The target was VNG_1110C, a protein from Halobacterium salinarum. Its binding site consisted of an exposed strand edge, part of a neighboring strand and the loops around them.

Target sequence: MGDPAAYRDSTQIVLPVGTLEDIEVDLEAEFMVSVFRPTDAEIVRIIGSPVVIKEVTEFLTRHGVHMP

Starting minibinder, 89 residues: SRLRRQIIREFERNGFRVLSVVERGGVTTLVFRLRGIVVTVTYTNHTMIIIVKVEGSDDDELDRRIIRIILRIADVISKAFEAHVEALQ

Co-folded model of the target and the binder:
Amino acid sequence: MGDPAAYRDSTQIVLPVGTLEDIEVDLEAEFMVSVFRPTDAEIVRIIGSPVVIKEVTEFLTRHGVHMP
Amino acid sequence: SRLRRQIIREFERNGFRVLSVVERGGVTTLVFRLRGIVVTVTYTNHTMIIIVKVEGSDDDELDRRIIRIILRIADVISKAFEAHVEALQ
Repeated sequence: MGDPAAYRDSTQIVLPVGTLEDIEVDLEAEFMVSVFRPTDAEIVRIIGSPVVIKEVTEFLTRHGVHMP
Repeated sequence: SRLRRQIIREFERNGFRVLSVVERGGVTTLVFRLRGIVVTVTYTNHTMIIIVKVEGSDDDELDRRIIRIILRIADVISKAFEAHVEALQ
């Protein structure tokens, strides 16, 4: 299950790092997601199943994040 | 826009076909397909969402290869998105 291909039927949210810095949360502790922060960019990728990402989206919206 | 063109170019150079391009109300939605795999990219000036859906599968190894390509594309377009957001400052 360490294979990147395990992300079939996956959803990821891409956000500026600053967006999450205003929300005191550890997403990997609170949700079944993987969080990636490239060293060469100021963005964060949050990857999980569609169901879990819907929960994360609702959480972020409640904390003022503009979600599409 | 430049971001839209960058995303389309990245998917097309990797063999994906563009199924849909919709821009409305500050939201851009792009849909791409390669074999039975569909990728939807939706973005605003604040957030980008990438959805990978396998709608048909008859060759698991080929699907794995395509998903590895998608993850590489996701990395490239995430950085393009970051640059886009920075330019709006």

In the starting design, the binder's fourth strand paired with that edge, its Met48, Ile50 and Val52 making backbone hydrogen bonds to target Val14, Gln12 and Ser10. The binder's second helix lay alongside, and the loop before its fourth strand met the target's C-terminal tail. Every structure and outcome here came from computation, not from a laboratory measurement. Each step was compared with the baseline, the best design up to that point.

The short version for the first step, tyrosine in place of Ala74: predicted binding was worse. This helix alanine had only grazed target Gln12 and Arg45. The ring packed on Gln12, but the helix lost salt bridges to target Asp3 and Asp40, suggesting that the bulk disturbed its seating.

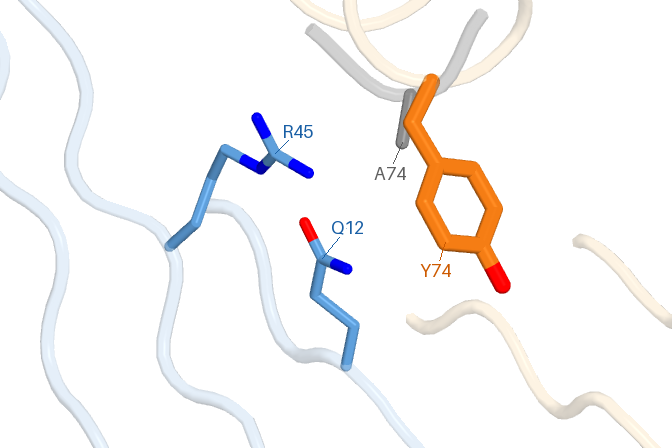
Tyrosine (orange) in place of Ala74 (gray), with target Gln12 and Arg45 (blue). Dashes in these pictures mark polar contacts in a single prediction; the text follows the consensus of the predictions, so the two can differ.

Phenylalanine in place of Ile67, tryptophan in place of Leu71 and tyrosine in place of Glu82 amounted to a neutral step for modelled binding. All sat on the second helix. The tryptophan reached target Met1, Phe36, Arg45 and Ile47, while position 82 lost target Ala41. Touching more residues brought no net benefit.

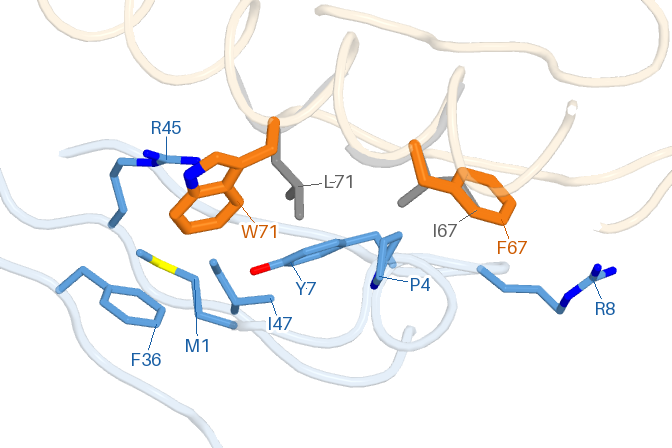
Tryptophan in place of Leu71 and phenylalanine in place of Ile67, with target residues including Pro4, Tyr7 and Arg45.

Tryptophans in place of Thr42 and Thr47 were evaluated with leucine in place of Ile51, and the prediction was neutral. In the binder's loop, Trp47 still lay against the tail but gave up target Leu15 and a hydrogen bond to the backbone of target His66. On the strands, Trp42 loosened from target Pro68 while Leu51 reached target Pro50, so gains and losses may have cancelled.

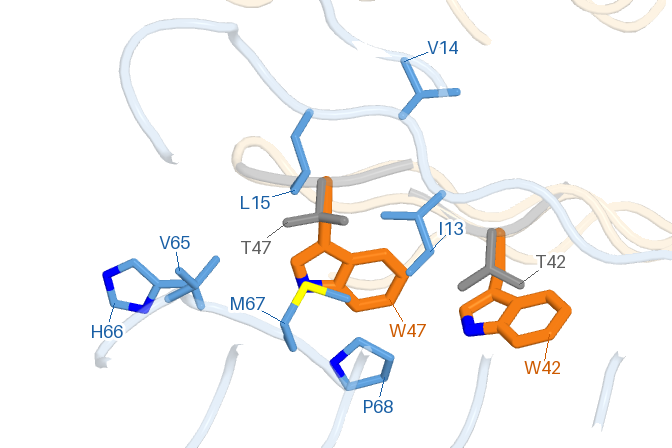
Tryptophans in place of Thr42 and Thr47, with target residues including Leu15, His66 and Pro68.

In short, threonine in place of His46 gave far worse predicted binding. The loop histidine had rested on target His66, which the shorter, branched threonine hardly reached, and binder Thr44 lost target Pro68. The ring probably helped hold this loop against the tail.

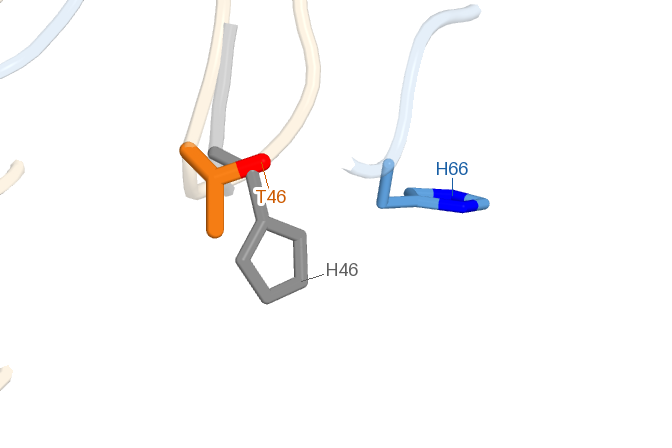
Threonine in place of His46, with target His66.

Histidine in place of Lys53, valine in place of Arg64 and glutamate in place of Asp75 counted as a downgrade to computed binding. On the strand, His53 gained a hydrogen bond to target Asp9. On the helix, position 64 shifted from target Ala5 to Pro4, and salt bridges to target Arg45, Asp3 and Asp40 disappeared. No single substitution could be blamed.

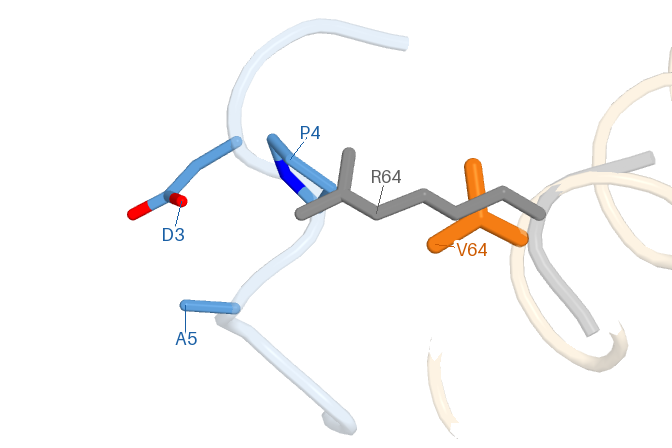
Valine in place of Arg64, with target Asp3, Pro4 and Ala5.

When tyrosine in place of Val52 was evaluated, the prediction was unfavorable. It kept the strand pairing and spread across target Tyr7 through Ser10, but binder Val54 switched its backbone bond from target Asp9 to Arg8, and binder Thr47 lost target Leu15. Accommodating the ring may have strained the strand's fit.

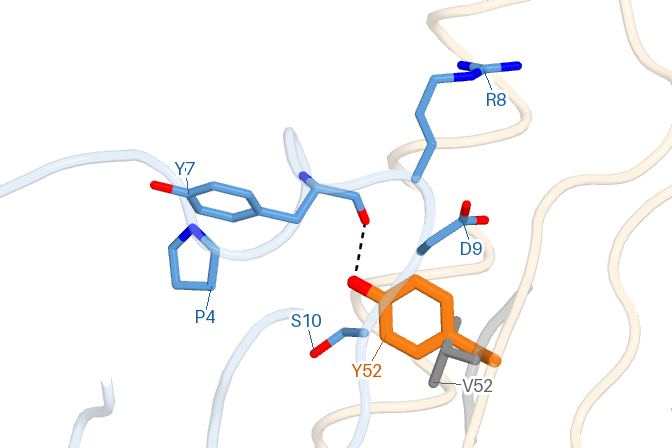
Tyrosine in place of Val52, with target Pro4 and Tyr7 through Ser10.

The short version for phenylalanine in place of Ala74: binding was expected to weaken. Like tyrosine, it pressed on target Gln12, and here binder Met48 lost its packing on target Val14. Two rings faring alike pointed to size, more than tyrosine's hydroxyl, as the problem.

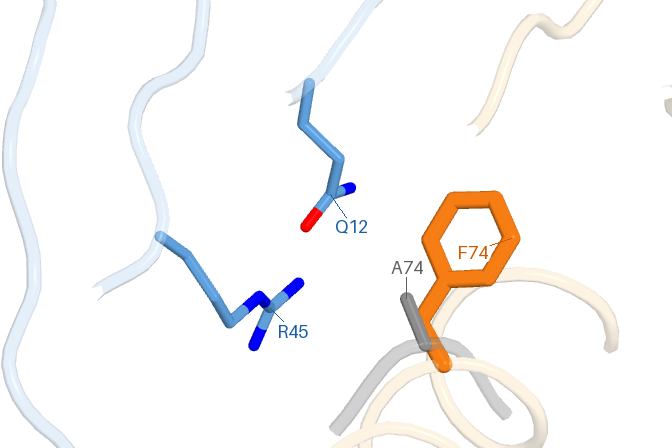
Phenylalanine in place of Ala74, with target Gln12 and Arg45.

Asparagine in place of Ser78 was a large downgrade to predicted binding. The small helix serine had nestled against target Val14, Ile43 and Arg45, where a larger polar amide may not have fitted. The variant could not be placed reliably on the target, so that explanation remained tentative.

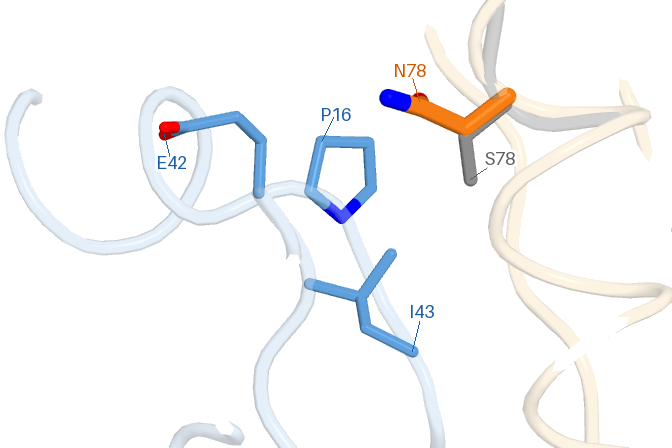
Asparagine in place of Ser78, with the old binder laid onto the new pose beside target Pro16, Glu42 and Ile43.

Threonine in place of Val52 was assessed next, and the prediction was favorable, making this the baseline. Threonine kept valine's compact, branched shape, which suits strands, and its backbone bond to target Ser10. Elsewhere, the backbone of binder Leu71 gained a hydrogen bond to target Arg45, and binder Arg68 lost its salt bridge to target Asp3. The added hydroxyl had no evident partner, so local contacts did not explain the gain.

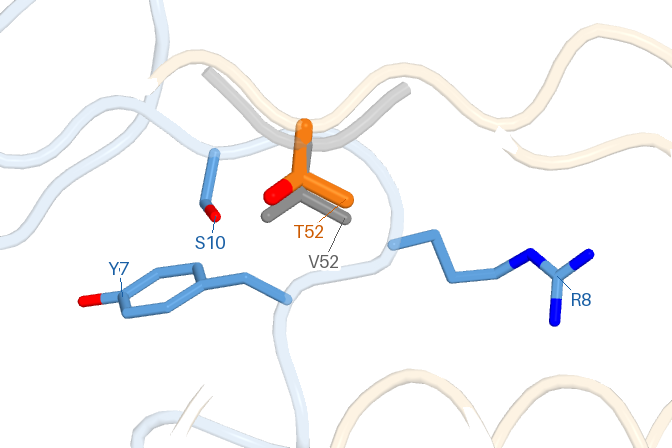
Threonine in place of Val52, with target Tyr7, Arg8 and Ser10.

Put briefly, phenylalanine in place of Arg68 left modelled binding about the same. By then this helix arginine only brushed target Ala5, and the ring found no lasting partner. The position appeared to contribute little.

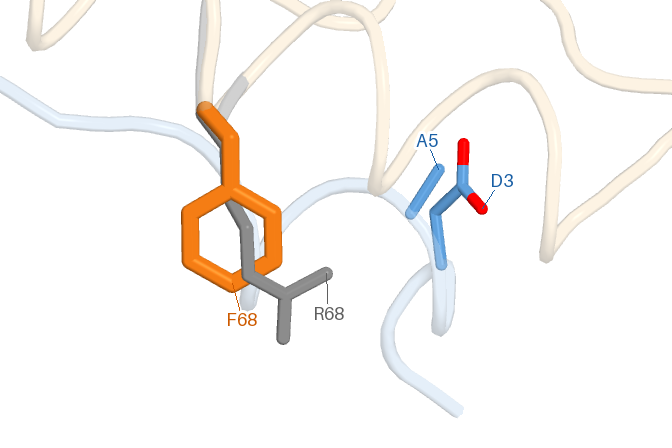
Phenylalanine in place of Arg68, with target Asp3 and Ala5.

Tryptophan in place of Phe81 amounted to an upgrade in predicted binding and was carried forward. Near the helix's end, phenylalanine had touched target Val14, whereas the broader indole covered Val14, Leu15 and Pro16. Binder Lys79 also gained target Pro38 and Ala41, although binder Ser78 lost target Ile43 and Arg45. Fuller coverage of a nonpolar patch was the likely benefit.

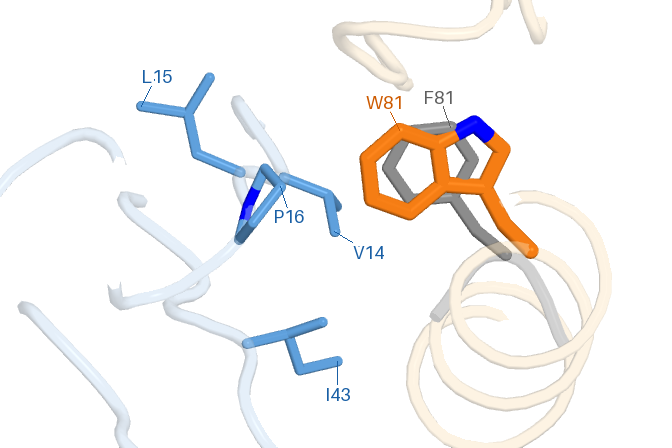
Tryptophan in place of Phe81, with target Val14, Leu15, Pro16 and Ile43.

For threonine in place of Ile51, the computed call was neutral. Both side chains merely skimmed target Ser10 and Thr11. Binder Arg64 gained hydrogen bonds to the target's backbone while binder Glu82 lost one, and the baseline stood.

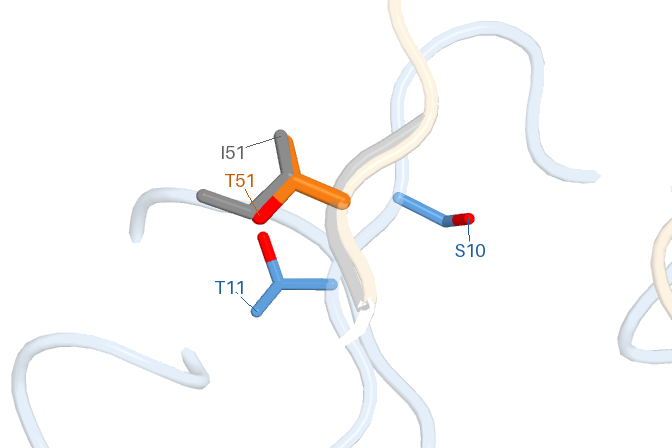
Threonine in place of Ile51, with target Ser10 and Thr11.

The short version for glutamate in place of Asp60: little predicted change. Early in the helix, the longer acid traded a salt bridge with target Arg8 for packing on target Tyr7. Binder Asp63 lost its bridge to the same arginine, suggesting that these charge pairs were replaceable.

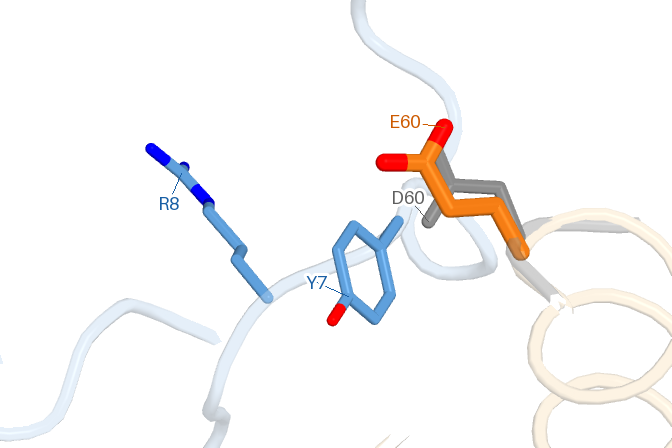
Glutamate in place of Asp60, with target Tyr7 and Arg8.

Tyrosines in place of Thr47 and Trp81, with methionine in place of Glu82, added up to a downgrade in modelled binding. Binder Tyr47 lost target Leu15 and the hydrogen bond to target His66, while binder Tyr81 scarcely reached target Val14. Binder Met82 picked up target Pro16 but lost the bond to the backbone of target Glu42. Removing the indole plausibly mattered, though this step did not isolate it.

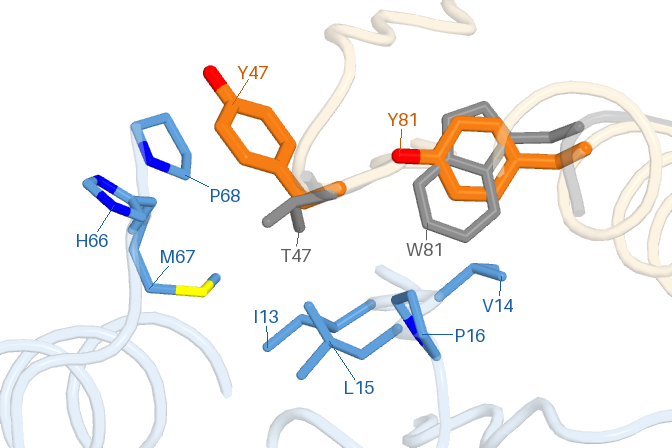
Tyrosines in place of Thr47 and Trp81, with target Ile13 through Pro16 and His66 through Pro68.

Tyrosine in place of Val54 was evaluated, and the prediction was unfavorable. This strand position kept its contacts with target Arg8 and Asp9, but binder Asp60 and Asp63 lost their bridges to that arginine. The same losses had been tolerated earlier, so the cause remained unclear.

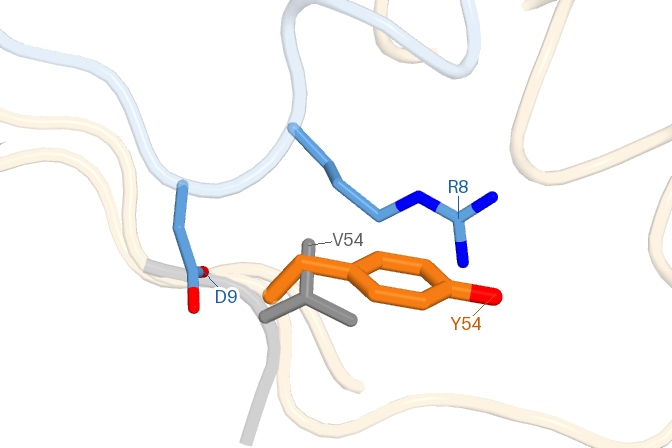
Tyrosine in place of Val54, with target Arg8 and Asp9.

In brief, threonine in place of Ile51, leucine in place of Ile67 and tyrosine in place of Glu82 left expected binding about level. Binder Thr51 stayed marginal, and binder Leu67 eased away from target Ala5. The tyrosine gained target Pro16 at the cost of target Ala41 and the hydrogen bond to target Glu42, apparently an even trade.

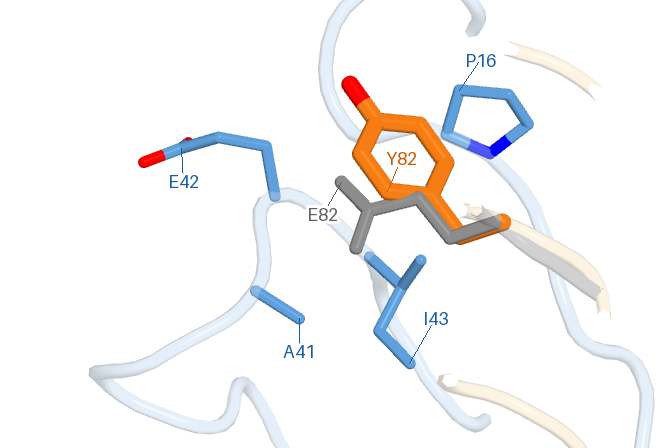
Tyrosine in place of Glu82, with target Pro16, Ala41, Glu42 and Ile43.

Glutamine in place of Asp75 counted as a slight downgrade to predicted binding. The neutral amide could not keep the helix's salt bridge to target Arg45, and binder Lys79 slipped off target Pro38 and Ala41. Glutamate here had also lost the bridge, hinting that length mattered as well as charge.

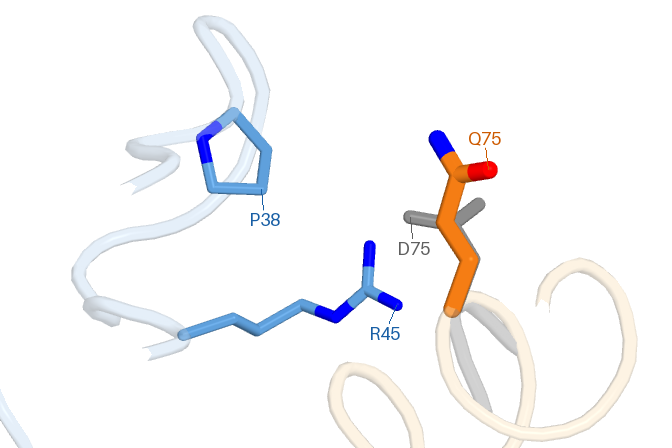
Glutamine in place of Asp75, with target Pro38 and Arg45.

Serine in place of Ile51, glutamate in place of Asp60 and aspartate in place of Leu71 were evaluated together, and the prediction was slightly favorable, so all were kept. Binder Ser51 hydrogen-bonded to target Thr11, and binder Glu60 left target Arg8 to graze Tyr7. Position 71 exchanged packing on target Pro4 and Ala5 for a salt bridge with target Arg45. Either new polar pairing could have helped, but neither was tested alone.

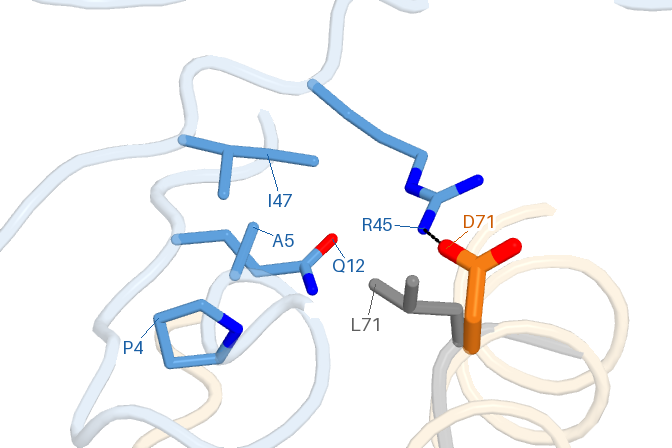
Aspartate in place of Leu71, with target residues including Pro4, Ala5 and Arg45.

That design was the best overall, with far better predicted binding than the start. Its retained substitutions were Ser51, Thr52, Glu60, Asp71 and Trp81.

Final sequence: SRLRRQIIREFERNGFRVLSVVERGGVTTLVFRLRGIVVTVTYTNHTMIISTKVEGSDDEELDRRIIRIIDRIADVISKAWEAHVEALQ

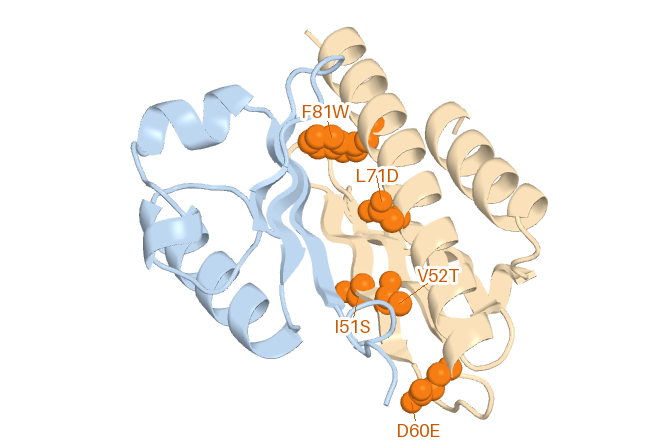
The final complex, with the target pale blue, the binder pale orange and side chains that differ from the start as orange spheres.

The predictions favored a binder that paired its backbone with target Ser10, Gln12 and Val14 and kept compact side chains on that strand: threonine at 52, valine at 54 and perhaps serine at 51. Against the target's tail they favored histidine at 46, with Thr47 supplying a hydrogen bond. On the helix they favored tryptophan at 81 over target Val14 through Pro16, with binder Lys79 and Glu82 holding the loop around target Asp40. A short acid seemed to suit target Arg45, a role filled first by binder Asp75 and finally by Asp71. The predictions argued against aromatic rings at binder positions 52, 54 and 74, and most strongly against threonine at 46 or asparagine in place of the small serine at 78.